# Substitutions in a nanobody directed at a Mesorhizobium HPt domain

The surface that the nanobody covers on its target, an HPt domain-containing protein from Mesorhizobium, is largely helical, with exposed aliphatic side chains bordered by charged and polar ones. All structures here are models, and every effect on binding is a prediction drawn from them.

Target sequence: MDVAQDALDKLLDLIGGDQDSLAELIESFLEESTLLVEQMRRAAESGDRSGLGRAAHTLKSSARDFGANQLSALCAAMEQSCRASMPGGAATEVELIADACDRVSGDLSSRLADLKRGGQPNEHRIGDTTT

Starting nanobody: QVQLQESGGGLVQAGGSLRLSCAGSGRTVSFPVMAWFRQAPGKEREFVSSIFSSGTYIVYRDSVKGRFTIARDNAANAVYLQMNSLKPEDTAVYYCAALGSGDYTTYWGQGTQVTVSS

Structure prediction before any mutation:
């Protein structure tokens, strides 16, 4: 697992146990992370050192907020490499980041599915009528 | 290593305002979440408000919405609680809490007393 579930539990506690708010936060991360990985790919292909570094910085911070420490560490290394020069293995390292992000997204999506079920009894739509 | 220090508590009349502050010393640890909790005598500690490092995601308990405003200063590792339209029911010890990145330790301050007289 790339996201520690006890880290998500502690996050939930510090937001007052508000499961809907945690779900919304996870949904925002899933959308943002997809966009950031695509930005990194384009920046690596075009030699855009500052764009690559900025996208890595943003994903580093968002991943750390969710306890995705491996993803955050990969992004931190990319950000640091971009300060000196365009990294020689940038496209390869972006794909390592993308792979880690996919694993994090899988973990968060599993938690999101659990949050949306809410542990509630199944509601049956007995009275669903056609007009 | 990480310590949270609250300030700004005191005695105020109902309808008044107070601003609480909490700063983290040892600023080598960032906090994804900072929060305020409170505990009245004979009651369990209860959530008041929280704010994420982005500053855009904020949660309030229902009973304080519209009266309390949380804000943070990431450069100072600090969180603030502006409390307006205070009621006697808001009387409590207010605690700062923060979640440490990397180790996921919850850090607690020592608390600051807020007393709202009628």

Residues are numbered sequentially along each chain, without an antibody numbering scheme. Each round modifies the parent sequence, meaning the best design so far, and is compared with it.

## 1. p.Val33Ile, p.Ser53Arg and p.Ser101Lys

Computationally, the binder carrying p.Val33Ile, p.Ser53Arg and p.Ser101Lys binds far less favorably than the parent sequence. In the parent, Val33 (CDR1) rests on target Leu11 and Leu14, Ser53 (CDR2) hydrogen-bonds to target Asp65, and Ser101 (CDR3) lies against target Arg64. The variant has no reliable pose. Crowding or charge repulsion near Arg64 may contribute, but no single substitution can be blamed.

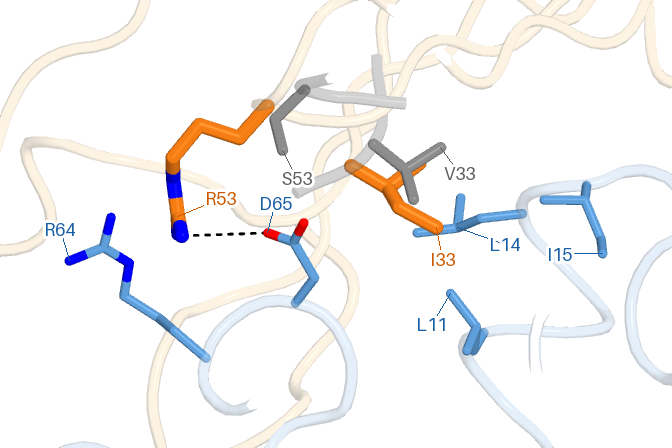
p.Val33Ile and p.Ser53Arg near target Leu11, Leu14 and Asp65, with old side chains gray, new ones orange and target residues blue. Throughout, dashed lines are the polar contacts of just the one model drawn; the text counts only contacts that most of the models share.

## 2. p.Ser54Phe

With p.Ser54Phe, predicted affinity holds steady. Ser54 in CDR2 has no stable contact, and the new ring only grazes target Asp65, apparently burying too little surface to help. The parent sequence is retained.

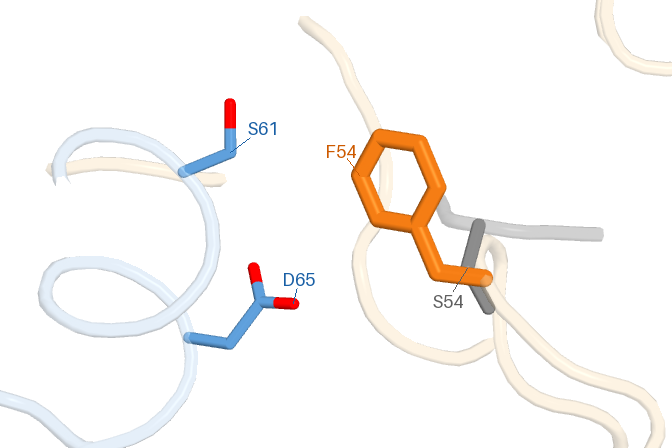
p.Ser54Phe with target Ser61 and Asp65.

## 3. p.Ala35Leu

After p.Ala35Leu, the binder shows a large loss in predicted affinity. Ala35 in CDR1 lightly touches target Leu14, whereas the leucine variant cannot be placed with confidence. There may be no room for a larger side chain.

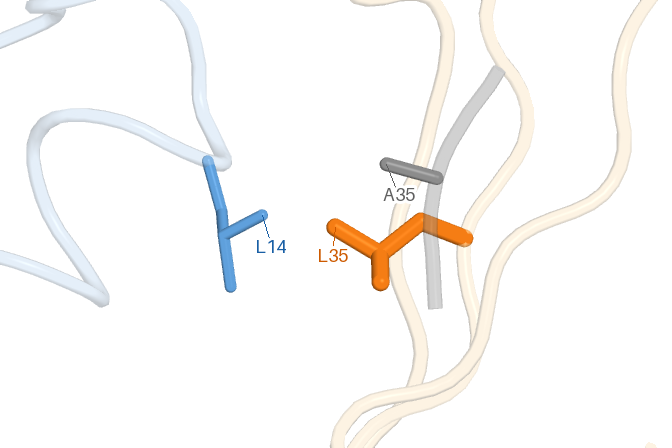
p.Ala35Leu beside target Leu14.

## 4. p.Leu99Glu

Variant p.Leu99Glu, modeled against the target, loses much of its affinity. Leu99 in CDR3 packs against target Lys10 and Leu11, and with glutamate no dependable pose emerges. Despite the nearby lysine charge, the site probably favors a hydrocarbon that can cover Leu11 and the aliphatic stem of Lys10.

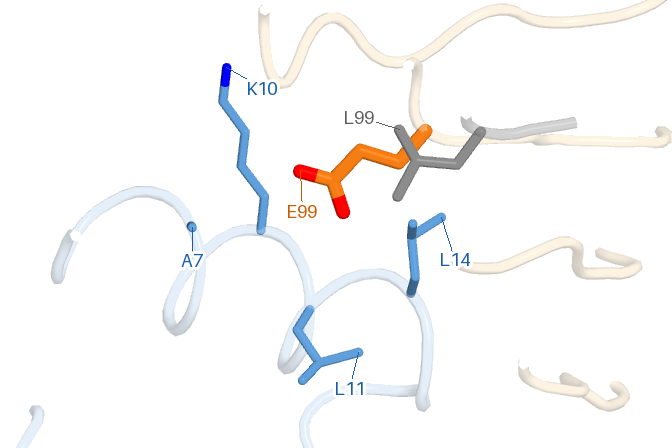
p.Leu99Glu among target Ala7, Lys10, Leu11 and Leu14.

## 5. p.Thr105Phe

What p.Thr105Phe produces is much weaker predicted binding. Thr105 in CDR3 makes no lasting contact with the target, and the variant's placement is uncertain, so contacts do not explain the loss.

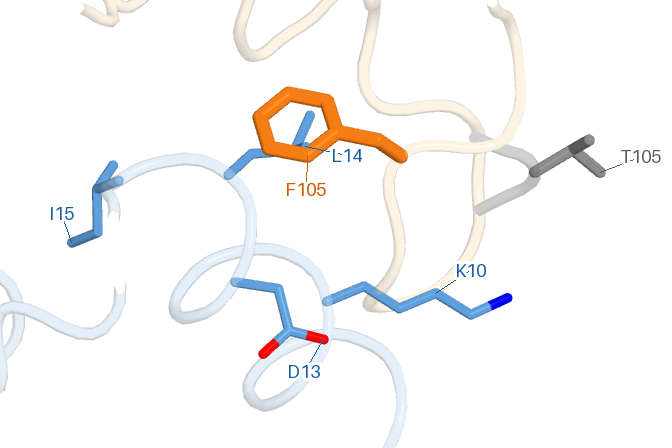
p.Thr105Phe, laid onto the earlier design's pose, with target Lys10, Asp13, Leu14 and Ile15.

## 6. p.Thr106Pro

Computationally, the binder carrying p.Thr106Pro binds comparably to the parent sequence. Thr106 in CDR3 brushes target Lys10 and Leu14, while proline keeps no steady contact. Binder Ala35, Phe47 and Leu99 gain packing on Leu14, but hydrogen bonds from binder Ser50 to the Leu14 backbone and from binder Tyr57 to target Ser21 disappear. These changes may cancel, and the starting design remains the parent.

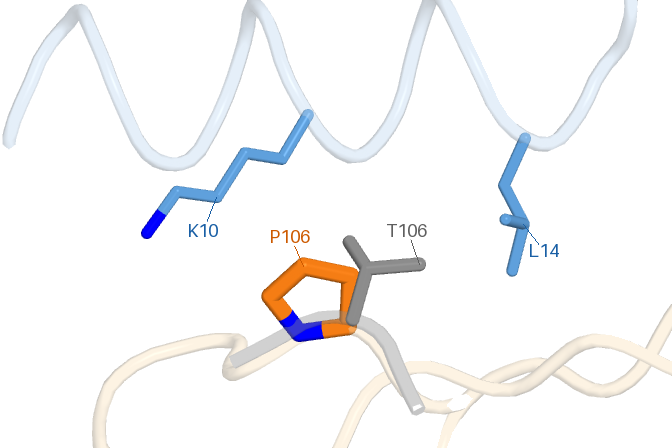
p.Thr106Pro with target Lys10 and Leu14.

## 7. p.Phe52Met

When p.Phe52Met modifies CDR2, the expected affinity stays level. Phe52 covers target Leu11, Ile15 and Leu25. Methionine keeps the two leucines but loses Ile15, while binder Thr106 settles onto target Leu14. A flexible hydrophobic chain seems an adequate substitute for the ring, but it is not adopted.

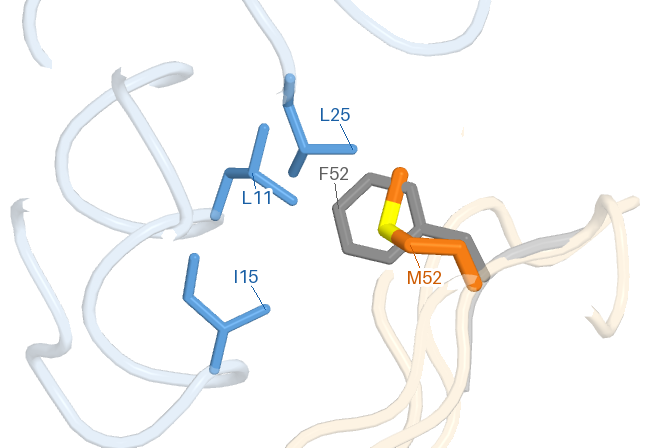
p.Phe52Met against target Leu11, Ile15 and Leu25.

## 8. p.Pro32Ala

After p.Pro32Ala, the binder shows a gain in predicted affinity, and the variant becomes the parent sequence. Both residues at this CDR1 position pack on target Asp65. Elsewhere, binder Thr106 gains packing on target Leu14, and binder Tyr57 loses its hydrogen bond to target Ser21. The contacts offer no clear explanation, although removing the proline ring may let the loop relax.

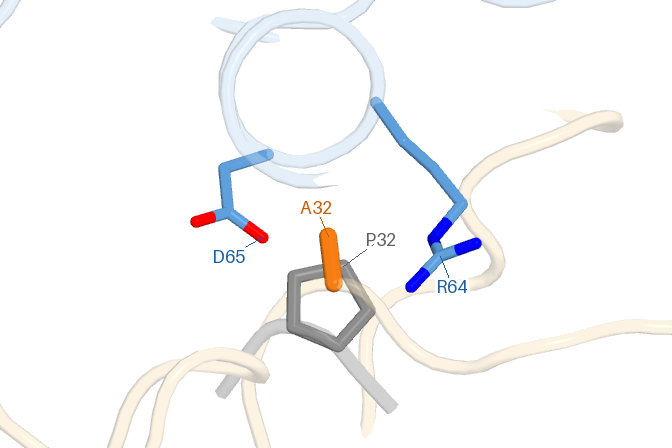
p.Pro32Ala near target Arg64 and Asp65.

## 9. p.Ser54Gly

Variant p.Ser54Gly gains affinity in the model and is carried forward. Where serine has no steady contact, glycine just reaches target Ser61 and Asp65. The backbone of neighboring Ser53 now hydrogen-bonds to Asp65, while binder Tyr104 loses its bond to the target Gly67 backbone. Glycine's conformational freedom may let CDR2 sit more comfortably.

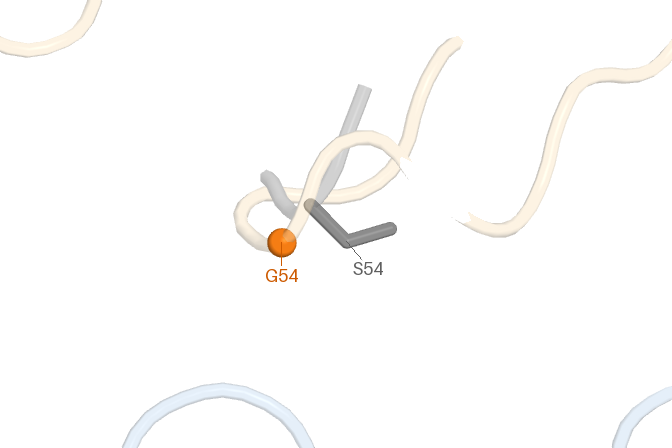
p.Ser54Gly, with no target residue close enough to be drawn.

## 10. p.Gly54Phe, p.Gly55Gln and p.Thr56Arg

What p.Gly54Phe, p.Gly55Gln and p.Thr56Arg together produce is much tighter predicted binding, and all three enter the parent sequence. Unlike the glycine it replaces, Phe54 packs extensively, against target Ser28, Phe29, Glu32, Ser62 and Phe66. Gln55 adds a hydrogen bond to Glu32 where Gly55 had no stable partner, and Arg56, like the threonine before it, has none. Binder Tyr57 gains packing and a hydrogen bond at target Glu24, although binder Val33 and Phe52 shed some contacts.

Burying a ring against two target phenylalanines is a plausible source of the gain. Yet Phe54 alone is neutral in round 2, so its fit appears to depend on the surrounding sequence, and the credit belongs to the combination.

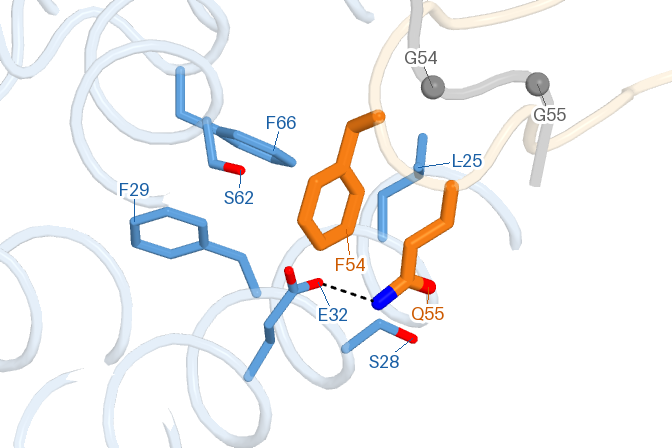
p.Gly54Phe and p.Gly55Gln, with the old binder laid onto the new pose, near target Ser28, Phe29, Glu32, Ser62 and Phe66.

## 11. p.Leu99Thr

Computationally, the binder carrying p.Leu99Thr binds far less well than the parent sequence. Threonine packs on target Leu14 instead of Lys10 and Leu11. Binder Val33 regains Leu11, but binder Tyr104 loses packing on target Asn69. Together with round 4, this suggests that position 99 needs both the reach and the nonpolar character of leucine.

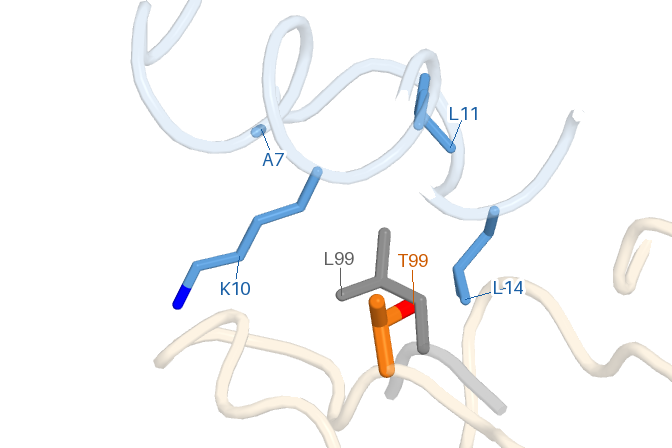
p.Leu99Thr with target Ala7, Lys10, Leu11 and Leu14.

## 12. p.Ser53Pro

With p.Ser53Pro, computed affinity falls steeply. Proline packs on target Asp65, which serine only skims in this parent, but the pose shifts. Despite some new contacts, binder Ala32 leaves Asp65, Phe54 leaves target Ser28, and Ser50 loses its bond to the target Leu14 backbone. Proline's constrained backbone probably distorts CDR2.

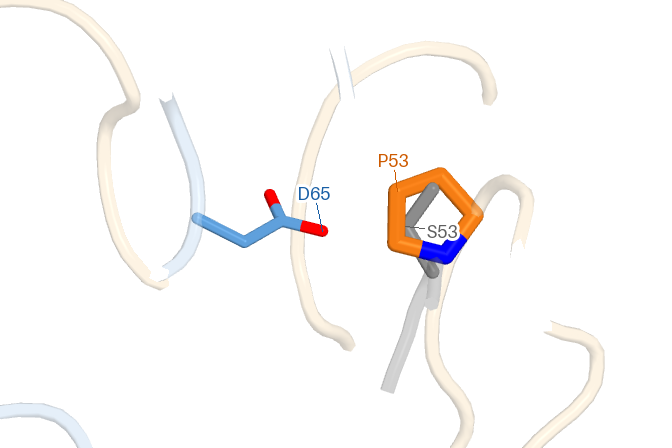
p.Ser53Pro beside target Asp65.

## 13. p.Phe54Ile, p.Leu99Gly and p.Gly102His

After p.Phe54Ile, p.Leu99Gly and p.Gly102His, the binder is expected to lose much of its affinity. Ile54 touches target Ser61, Ser62 and Asp65 but misses Phe29 and Phe66, and Gly99 gives up target Lys10 and Leu11. His102 in CDR3 engages target Asn69 more closely than glycine does, and binder Arg56 forms a salt bridge with target Glu32. However, the pose moves, and framework Phe37 and Phe47 release target Leu14. The polar gains seem unable to offset the lost hydrophobic packing.

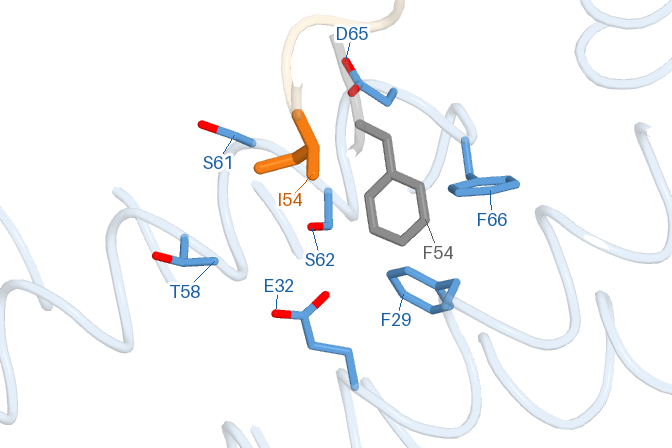
p.Phe54Ile with target Phe29, Ser61, Ser62, Asp65 and Phe66.

## 14. p.Tyr57Val, p.Val59Phe and p.Tyr104Met

The variant combining p.Tyr57Val, p.Val59Phe and p.Tyr104Met shows essentially no change in modeled affinity and is not adopted. In CDR2, Val57 keeps target Leu25 but loses Ser21 and Glu24, while Phe59 extends from target Ile15 onto Ser21 and Leu25, perhaps compensating. In CDR3, Met104 forfeits tyrosine's hydrogen bonds to target Arg64, Gly67 and Asn69. It retains packing on target Ala7 and Gly67 and adds Leu11, Asp65 and Phe66. In this combination, nonpolar contact can apparently stand in for those bonds.

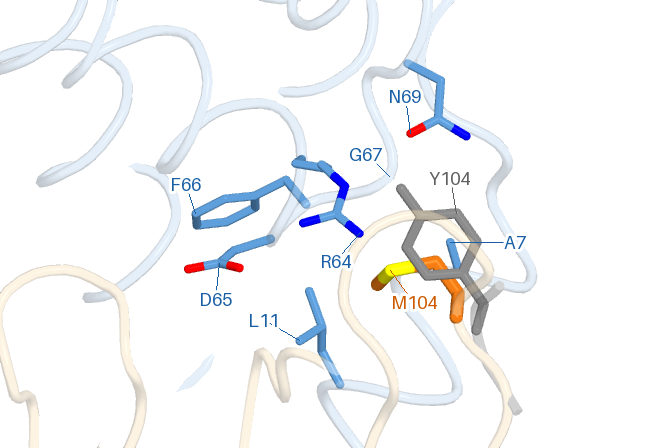
p.Tyr104Met among target Ala7, Leu11, Asp65, Phe66, Gly67 and Asn69.

## 15. p.Phe54Ser, p.Gly102Ser and p.Tyr104Glu

What p.Phe54Ser, p.Gly102Ser and p.Tyr104Glu yield is far weaker predicted binding. Ser54 trades the ring's packing for hydrogen bonds to target Asp65, and Ser102, like glycine, scarcely meets target Asn69. Glu104 keeps only target Ala7 and the backbone bond to target Lys10. The salt bridge from binder Arg56 to target Glu32 reappears without rescuing the design. Losing both aromatic side chains is a likely cause, although their shares cannot be separated.

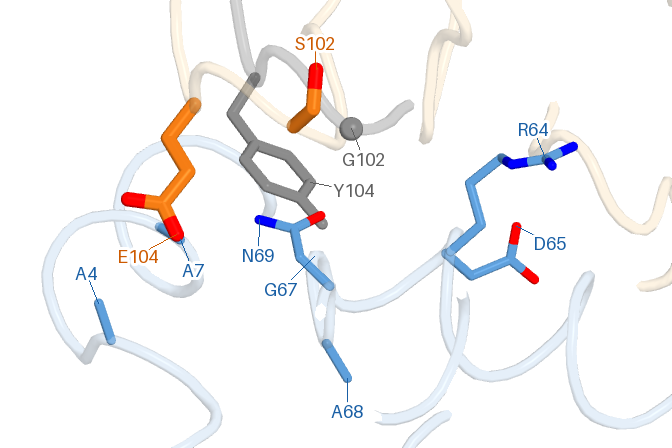
p.Tyr104Glu and p.Gly102Ser near target Ala7, Arg64, Gly67 and Asn69.

## 16. p.Phe52Met, p.Val59Tyr and p.Tyr104Gly

Computationally, the binder carrying p.Phe52Met, p.Val59Tyr and p.Tyr104Gly binds much less favorably than the parent sequence. Met52 keeps target Leu11 and reaches Asp65 but leaves Ile15 and Leu25, while Tyr59 spreads from Ile15 onto target Ser21 and Leu25. Gly104 retains only the backbone bond to target Lys10, and binder Phe54 slips off target Ser28 and Phe29. Since Met52 and an aromatic residue at 59 each appear in neutral variants, suspicion falls on Gly104, though it is not tested alone.

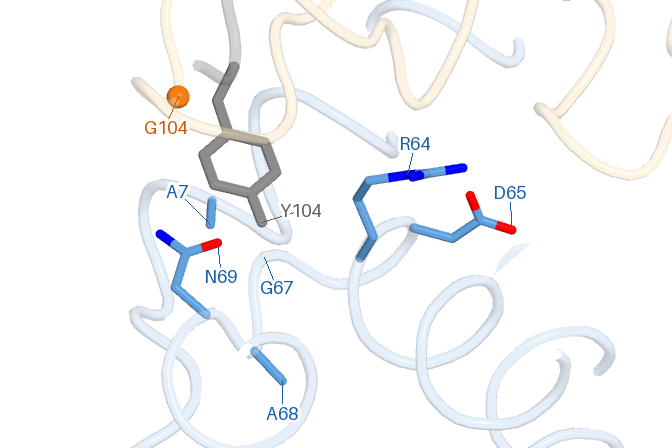
p.Tyr104Gly with target Ala7, Arg64, Gly67 and Asn69.

## The resulting design

The best design overall comes from round 10 and differs from the start by p.Pro32Ala, p.Ser54Phe, p.Gly55Gln and p.Thr56Arg. It is predicted to bind far more tightly, with a confidently modeled interface.

Final nanobody: QVQLQESGGGLVQAGGSLRLSCAGSGRTVSFAVMAWFRQAPGKEREFVSSIFSFQRYIVYRDSVKGRFTIARDNAANAVYLQMNSLKPEDTAVYYCAALGSGDYTTYWGQGTQVTVSS

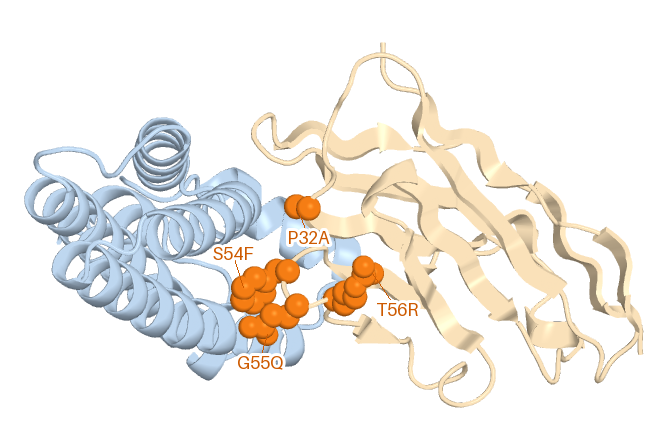
The whole final complex, with the target pale blue, the binder pale orange and side chains that differ from the start as orange spheres.

The predictions favor hydrophobic cover over target Leu11, Leu14, Ile15 and Leu25, supplied by binder Val33, Phe37, Phe47, Phe52, Tyr57, Val59 and Leu99, with Ser50 bonding to the Leu14 backbone. Position 99 does best with leucine, whereas 52 also accepts methionine. An aromatic ring at 54, in the company of Ala32, Gln55 and Arg56, reaches target Phe29 and Phe66, while Gln55 bonds to target Glu32. Position 104 appears to need a large, uncharged side chain spanning target Ala7 and Gly67.

The models argue against leucine at 35, phenylalanine at 105, proline at 53, and short or charged residues at 99. More tentatively, they disfavor removing the ring at 54 from the final loop, placing glycine or glutamate at 104, and relying on new polar bonds to replace lost hydrophobic packing.